A binder for this site on a 4Fe-4S ferredoxin from Bacillota has to satisfy a chemically mixed surface, where acidic and basic side chains lie beside nonpolar groups and exposed backbone. Burying a polar group costs it its water, so the binder, here an antibody Fv, must offer suitable partners as well as a matching shape. All structures and outcomes below come from computational prediction, and none has been tested experimentally.

Target sequence: MVGHSELKDRSEATTSTADQDQRFSVERWATARGSWTLFPELCKGCGLCIERCPVDVIKWSPELGAYGTNRVTVKAEGCITCKICAYYCPDAAISVTVR

Starting Fv: VH: QVQLKQSDAELVKPGASVKISCKASGYIFYDRAIHWVKQKPEQGLDWIGYIIPLFGYIKYNEKFKDKVTLTADKSSSTASMHLNSLTSEDSAVYFCKRKHTTQYYWGQGTTLTVSS VL: DILMTQSHKFMSTSVGDRVSITCKASQDVEGDIAWYQQKPGRSPKVLIYSASKRYTGVPDRFTGSGSGTDFTLTISNVQSEDLTDYFCQQYDYQTQTFGVGTKLELK

Here is the predicted structure of the unmutated complex.
Amino acid sequence: MVGHSELKDRSEATTSTADQDQRFSVERWATARGSWTLFPELCKGCGLCIERCPVDVIKWSPELGAYGTNRVTVKAEGCITCKICAYYCPDAAISVTVR
Amino acid sequence: QVQLKQSDAELVKPGASVKISCKASGYIFYDRAIHWVKQKPEQGLDWIGYIIPLFGYIKYNEKFKDKVTLTADKSSSTASMHLNSLTSEDSAVYFCKRKHTTQYYWGQGTTLTVSS
Amino acid sequence: DILMTQSHKFMSTSVGDRVSITCKASQDVEGDIAWYQQKPGRSPKVLIYSASKRYTGVPDRFTGSGSGTDFTLTISNVQSEDLTDYFCQQYDYQTQTFGVGTKLELK
């Protein structure tokens, strides 16, 4: 196997619009043990999740949020799915699930 | 002030084992990953792995998986790295490091010399 | 593993000069690059993170730039205390890897 390392490919997210009920846009990354999901329309760019991540895999996105504010993204392959970021997010913009 | 104080230099014989410690002070020890890094003379740095004391979670670089065991003791705020079956290739300076707020803090380094 | 290559092991300069140290990643690292200064017998000191952001207390003569796979640490107005080792690091996905370093010497 000589292709891209798992590290490079882990930065890609799947995005979807909730087709059936017009909820928030979601950006979801697969992690080793589950998924890390951002609701960009809820993220107000406070940075608390970046400060609290035990493994420092949450960073500022080069893209702005839904209202032109800063938003975060994740390097999902380093994520241990501990849910600390979701617990501390004051805007409920992050969801972490374990499979 | 956050400080990471590492144990003193070690001189050991091949085949022995050694434990290098890293004591954190100034902040809560157990909720962040503590990383270990190896630096050989005239060579680059190798990342060894990390431990998160709060969860007991450990990630090893596969290169070191059979050489190194990481532990942490919350009551003494000390992370430790055990190296087994020492050879001259293990002679290096070993650093612990961790993030606090926006900065990474490094220990002062522990020199390990494995001499036949 | 992501290989970090610093093409020059040694670079000669003079006090007051401007010097640029380069680092190339074997694949796109999305700007997750740190630059370190290390003096003999001392632990590494972080200068730059996120490719271009200066850590607190680092003089503004140190500037990071670049994106994708190509990154540069620039030191303007070199001071005598800057004549030491510098290395890059990609941090963090599953592993961390480091460049082997560039030693900045007096011309």
């Amino acid at each position: 196997m000589v292709g891209h390392s798992e590290l490079k490919d882990r930065s890609e997210a799947t995005t979807s619009t909730a087709d059936q009920d017009q909820r928030f846009s979601v950006e979801r990354w697969a992690t080793a043990r589950g998924s890390w999901t951002l609701f960009p329309e809820l993220c107000k760019g406070c940075g608390l999740c970046i400060e609290r991540c035990p493994v420092d895999v949450i960073k500022w996105s080069p893209e702005l949020g839904a209202y032109g504010t800063n938003r975060v993204t994740v390097k999902a392959e380093g994520c241990i799915t501990c849910k600390i970021c979701a617990y501390y997010c004051p805007d409920a913009a992050i969801s972490v699930t374990v499979r | 002030q956050v400080q990471l104080k590492q144990s003193d230099a070690e001189l050991v014989k091949p085949g022995a084992s050694v434990k290098i410690s890293c004591k954190a002070s100034g902040y809560i020890f157990y909720d962040r990953a503590i990383h270990w890094v190896k630096q050989k003379p005239e060579q680059g740095l190798d990342w060894i792995g990390y431990i998160i004391p709060l969860f007991g979670y450990i990630k090893y670089n596969e290169k070191f998986k059979d050489k190194v065991t990481l532990t942490a003791d919350k009551s003494s705020s000390t992370a430790s790295m055990h190296l087994n079956s020492l050879t001259s290739e293990d002679s290096a300076v070993y650093f612990c490091k961790r993030k606090h707020t926006t900065q990474y803090y490094w220990g002062q380094g522990t020199t390990l010399t494995v001499s036949s | 593993d992501i290989l970090m290559t610093q093409s020059h092991k040694f670079m000669s300069t003079s006090v007051g000069d401007r010097v640029s140290i380069t680092c190339k990643a074997s694949q796109d690292v999305e700007g997750d690059i740190a630059w370190y200064q290390q003096k003999p017998g001392r632990s590494p000191k972080v200068l730059i993170y996120s490719a271009s952001k200066r850590y607190t207390g680092v003089p503004d003569r140190f500037t990071g730039s670049g994106s994708g796979t190509d990154f540069t640490l620039t030191i303007s107005n070199v001071q005598s205390e800057d004549l030491t080792d510098y290395f890059c690091q990609q941090y963090d996905y599953q592993t961390q890897t480091f460049g082997v370093g560039t030693k900045l010497e007096l011309k």

Numbering is sequential along each chain. Antibody residues are marked heavy or light, and unmarked residues belong to the target. Each variant is compared with the baseline, the best design up to that point.

## Variant 1

Heavy Tyr104Asn/light Asp32Trp replaces a tyrosine that only grazes Asp56 and an aspartate that forms salt bridges with Lys59 and Lys75. The predicted verdict is a large loss.

The variant cannot be placed reliably on the target, so its contacts are unknown. Trading the lysines' counter-charge for a bulky indole is a plausible cause, though the heavy mutation may contribute. Neither is kept.

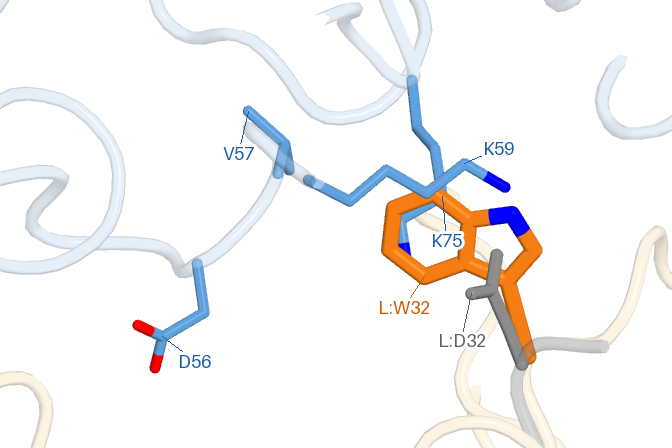
Light Asp32Trp is overlaid on the baseline pose near Asp56, Lys59 and Lys75, with the old side chain gray, the new one orange and target residues blue. Here and below, any dashes link polar atoms that lie close in one sampled model; some don't hold up in repeat predictions, and the text doesn't count them.

## Variant 2

Light Gln27Phe changes a CDR-L1 residue with no consistent target contact. Incorporating it is expected to leave affinity about the same.

The ring rests against His4, and the pose shifts, adding contacts with Arg10 and Arg52 elsewhere. These do not explain the flat result, and the baseline stays.

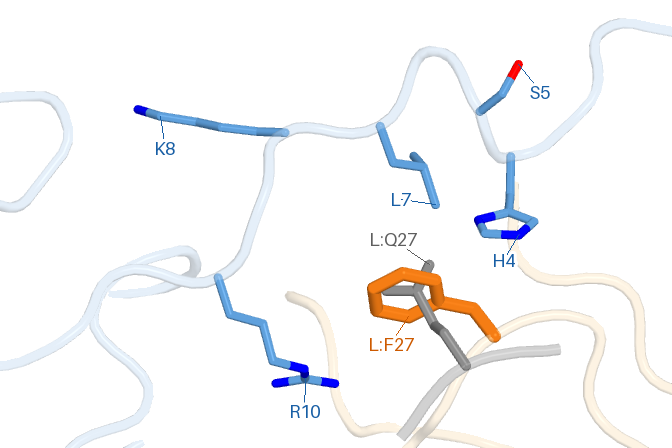
Light Gln27Phe is shown with His4, Ser5, Leu7, Lys8 and Arg10.

## Variant 3

Heavy Tyr50Asn/light Asp28Thr alters a ring that lies against Val55 and an aspartate with no regular partner. Association is predicted to be less favorable than for the baseline.

Neither new residue holds a contact. The pose moves, breaking the backbone hydrogen bond from heavy Ala33 to Pro54 and the salt bridge from light Glu30 to Lys59. Asparagine is probably too short and polar to cover Val55, although its effect is not isolated. The pair is dropped.

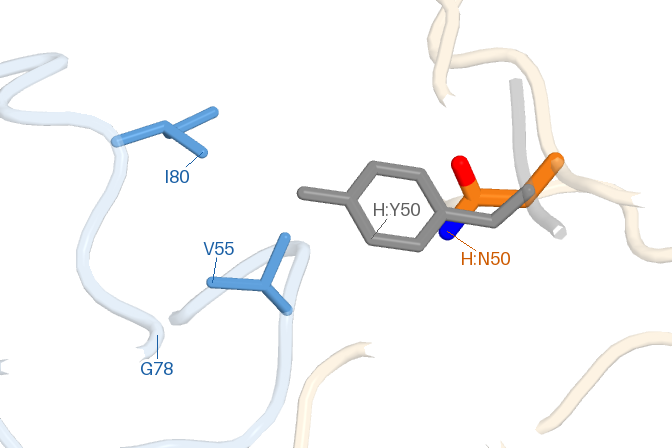
Heavy Tyr50Asn is shown with Val55, Gly78 and Ile80.

## Variant 4

Heavy Ile52Tyr/light Asp32Lys changes the isoleucine nestled against Pro54 and Val55, and the aspartate paired with Lys59 and Lys75. The predicted outcome is a large loss of affinity.

No dependable pose emerges. A lysine facing two lysines should be repelled, and tyrosine may crowd the space beside Pro54. Either could be enough, and the baseline stands.

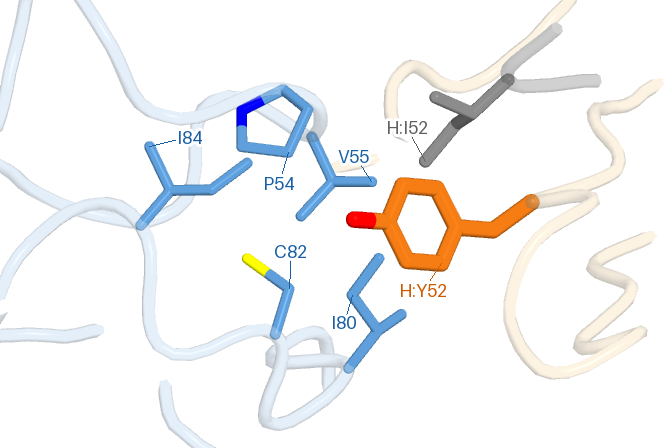
Heavy Ile52Tyr is shown with Pro54, Val55, Ile80, Cys82 and Ile84.

## Variant 5

Heavy Arg32Tyr/light Tyr93Leu replaces an arginine hydrogen-bonded to the Glu51 backbone and a tyrosine resting on Arg10. Modelled recognition of the target is greatly improved.

Heavy Tyr32 preserves the hydrogen bond and also lies across Arg52, Cys53 and Pro54. Heavy His100 now engages Glu51, and heavy Phe55 reaches Ile80. Light Leu93 only brushes Lys8 and Glu77, while light Asp32 loses its bridge to Lys59. A ring that supplies both a hydrogen bond and a broad packing face is the likelier source of the gain, but the mutations are not tested apart. Both enter the baseline.

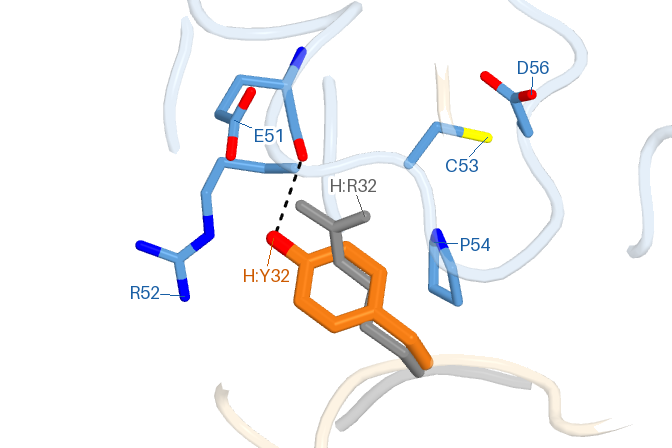
Heavy Arg32Tyr is shown with Glu51, Arg52, Cys53, Pro54 and Asp56.

## Variant 6

Light Val29Phe/Asp92Thr changes a valine just touching Lys8 and an aspartate that now bridges Lys8 and Lys75. The computed call is weaker binding.

Light Phe29 finds no lasting contact, and light Thr92 merely skims Gly78. The pose shifts, bringing heavy Lys99 near the like charge of Lys59. Losing salt bridges with little packing in return may account for the result. The baseline is retained.

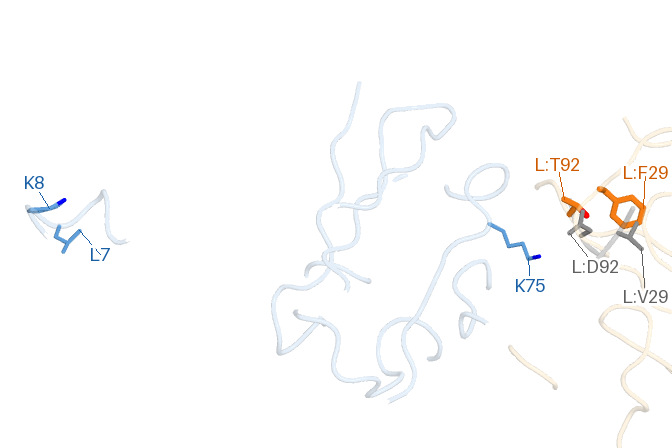
Light Val29Phe and Asp92Thr are shown with Leu7, Lys8 and Lys75.

## Variant 7

Light Gln94Thr shortens a CDR-L3 residue that sits against Gly78 in the current baseline. The predicted verdict is a gain.

Threonine hydrogen-bonds to Glu77 through both its backbone and its side chain. Light Asp32 recovers its bridge to Lys59, while light Glu30 lets go of Arg10. A hydroxyl held close to the main chain seems to suit Glu77 better than a long, flexible amide. This single mutation is carried forward.

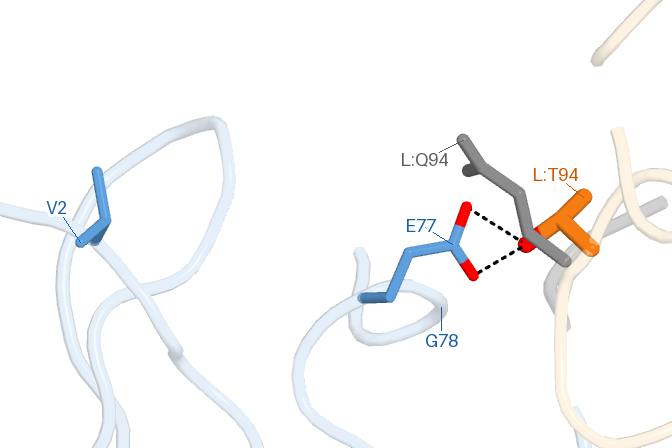
Light Gln94Thr is shown with Val2, Glu77 and Gly78.

## Variant 8

Heavy Ile52Val accompanies light Glu30Asp/Asp92Tyr/Leu93Tyr. In the baseline, heavy Ile52 contacts Pro54 and Val55, light Glu30 and Asp92 only graze Lys59 and Lys75 respectively, and light Leu93 leans on Glu77. Incorporating the set is expected to boost affinity.

Light Asp30 forms a salt bridge and a backbone hydrogen bond with Lys59, and it also packs against and hydrogen-bonds to His4. Light Tyr92 contacts both His4 and Lys75. Heavy Val52 keeps only Pro54, and the restored light Tyr93 stays on Glu77. Firmer contact around His4 and the lysines may explain the gain, though no one mutation can be credited. All four join the baseline.

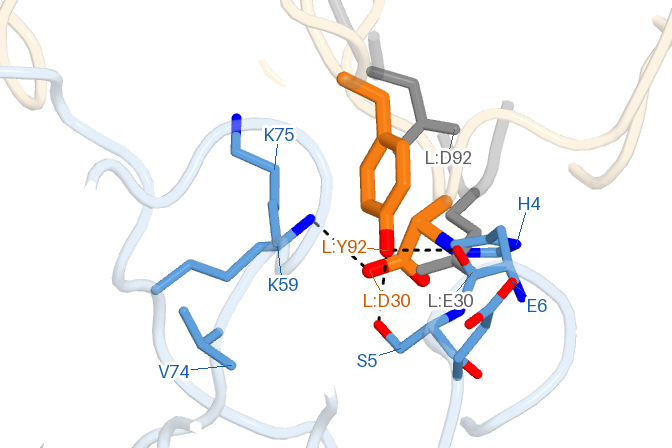
Light Glu30Asp and Asp92Tyr are shown with His4, Ser5, Lys59 and Lys75.

## Variant 9

Heavy Phe55Leu/light Tyr92Gln removes two rings, the first covering Ile80, Cys82 and Ile84, the second touching His4 and Lys75. Predicted association is on par with the baseline.

Heavy Leu55 makes only glancing contacts, light Gln92 keeps Lys75 alone, and light Asp30 loses some of its hold on His4 and Lys59. The thinner interface does not explain the tie, which suggests that neither ring is essential. The baseline is unchanged.

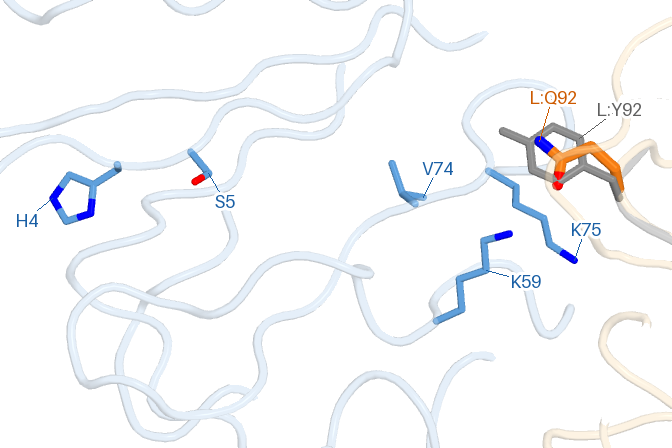
Light Tyr92Gln is shown with His4, Ser5, Lys59, Val74 and Lys75.

## Variant 10

Light Asp30Glu/Tyr91Leu lengthens the acid that engages His4 and Lys59, and replaces a tyrosine whose backbone hydrogen-bonds to Lys75. The prediction is essentially no change in affinity.

Light Leu91 keeps that bond, which needs no particular side chain. Light Glu30 contacts His4 and Ser5, hydrogen-bonding to the latter's backbone, and both it and light Asp32 give up Lys59. The new contacts may offset the lost ones. Neither mutation is adopted.

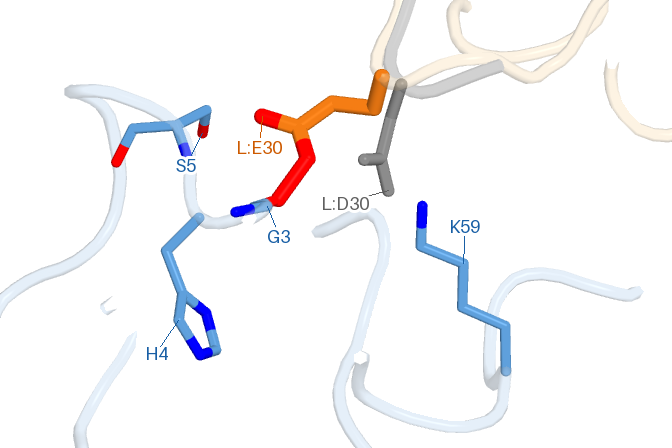
Light Asp30Glu is shown with Gly3, His4, Ser5 and Lys59.

## Variant 11

Heavy Val52Pro/Tyr57Lys changes residues lying against Pro54 and Ile80 respectively. With it comes light Asp32Ala/Tyr92Phe, affecting the bridges to Lys59 and Lys75 and the ring beside His4 and Lys75. Modelled recognition is far poorer than in the baseline.

The prediction settles on no trustworthy pose, as with every variant that replaces light Asp32. That points to its charge, but proline could also distort CDR-H2, and lysine is a poor match for Ile80. The set is discarded.

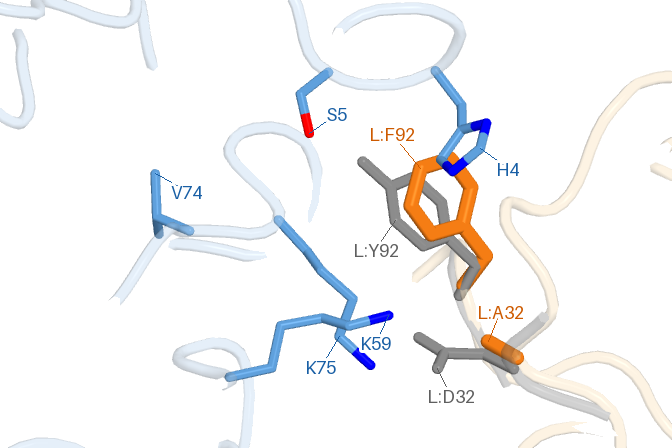
Light Asp32Ala and Tyr92Phe are overlaid on the baseline pose near His4, Lys59 and Lys75.

## Variant 12

In heavy Tyr50Phe/Leu54Tyr/Tyr57Val/His100Tyr, the original residues respectively pack against Val55, brush Ile84, rest on Ile80, and both touch Glu51 and hydrogen-bond to its backbone. The computed call is much weaker binding.

Heavy Phe50 and Val57 keep their partners, but heavy Tyr54 has none and heavy Tyr100 hardly reaches Glu51. Heavy Tyr32, Val52 and Thr101 lose packing on Arg52, Pro54 and Ile50 respectively. Disruption around Glu51 is a reasonable suspect, though the four effects cannot be separated. The baseline stays.

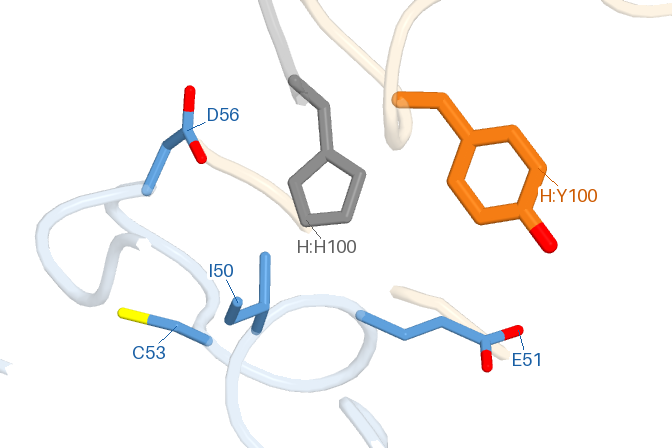
Heavy His100Tyr is shown with Ile50, Glu51, Cys53 and Asp56.

## Variant 13

Heavy Asp31Glu/Tyr50Gly changes a residue now just touching Pro54 and the ring on Val55. It is combined with light Asp30Lys/Tyr93Gln, which replaces the partner of His4 and Lys59 and the ring on Glu77. The predicted verdict is a loss.

Heavy Glu31 gains a salt bridge with Arg52, but heavy Gly50 leaves Val55, and light Lys30 and Gln93 only skim Lys59 and Glu77. The new bridge probably cannot repay the lost packing and the positive charge placed near Lys59. None of the mutations is kept.

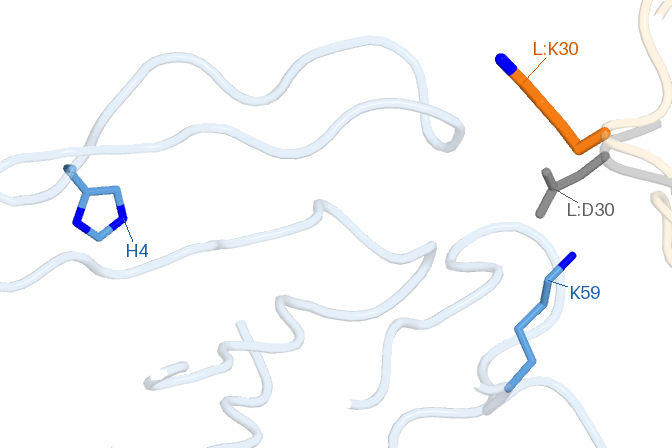
Light Asp30Lys is shown with His4 and Lys59.

## Variant 14

Heavy Thr101Tyr enlarges a CDR-H3 residue that touches Ile50 and hydrogen-bonds through its backbone to Asp56. Incorporating it is not expected to alter affinity appreciably.

Tyrosine retains both interactions and adds packing and a hydrogen bond with Trp60. However, heavy Tyr32 loses its packing on Pro54 and light Asp30 its packing on His4, which may cancel the benefit. The baseline keeps threonine.

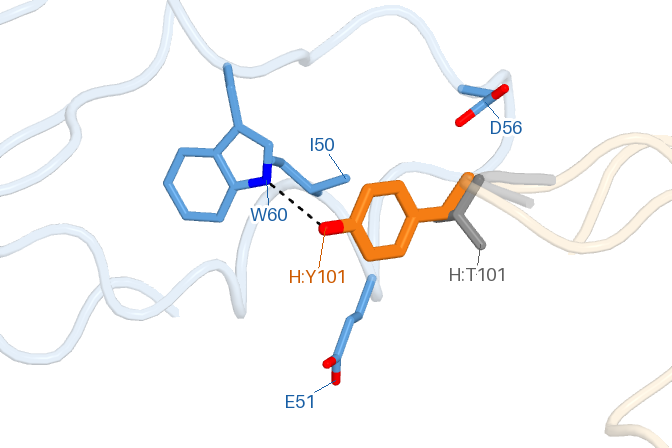
Heavy Thr101Tyr is shown with Ile50, Glu51, Asp56 and Trp60.

## Variant 15

Heavy Thr101Asn puts a small amide at the same position, next to Ile50 and Asp56. Association is predicted to be about as favorable as for the baseline.

Asparagine keeps both interactions, with the same losses elsewhere as tyrosine. Three different side chains perform alike, suggesting that the backbone bond matters more than the residue's identity. The mutation is not adopted.

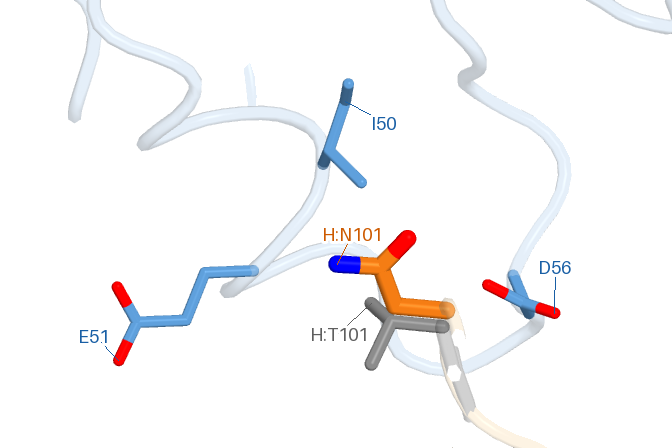
Heavy Thr101Asn is shown with Ile50, Glu51 and Asp56.

## What the predictions favor

Variant 8 is the best design overall, with a confidently modelled interface and much better predicted binding than the start. It carries heavy Arg32Tyr/Ile52Val and light Glu30Asp/Asp92Tyr/Gln94Thr.

Final Fv: VH: QVQLKQSDAELVKPGASVKISCKASGYIFYDYAIHWVKQKPEQGLDWIGYIVPLFGYIKYNEKFKDKVTLTADKSSSTASMHLNSLTSEDSAVYFCKRKHTTQYYWGQGTTLTVSS VL: DILMTQSHKFMSTSVGDRVSITCKASQDVDGDIAWYQQKPGRSPKVLIYSASKRYTGVPDRFTGSGSGTDFTLTISNVQSEDLTDYFCQQYYYTTQTFGVGTKLELK

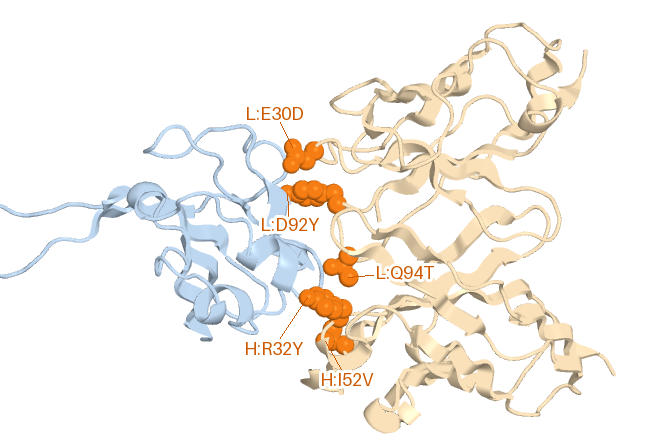
The final complex is shown with the target pale blue, the Fv pale orange and side chains that differ from the start as orange spheres.

On the heavy chain, the predictions favor covering the stretch from Glu51 to Val55 while satisfying its backbone. Tyrosine at heavy 32 does both, supported by hydrogen bonds from heavy His100 and Ala33. A ring at heavy 50 and a compact aliphatic residue at heavy 52 suit Val55 and Pro54. Heavy Phe55 and Tyr57 cover the nonpolar patch around Ile80, and heavy Lys99 pairs with Asp56.

On the light chain, they favor aspartate at light 32 for Lys75 and Lys59, an acid at light 30, and threonine at light 94 for Glu77. That threonine is the only gain isolated to one mutation. Light Tyr92 packs well, though a variant with glutamine there ties. Light 27 and 91 and heavy 55 and 101 also tolerate the substitutions tried.

The changes to avoid are removing the charge of light Asp32, facing the target's lysines with more lysine, leaving Val55 uncovered, and disturbing the hydrogen bonds to the Glu51 backbone. Each warning rests on variants with several mutations. Extra contacts at the rim, as with light Phe27 or heavy Tyr101, bring no predicted benefit on their own.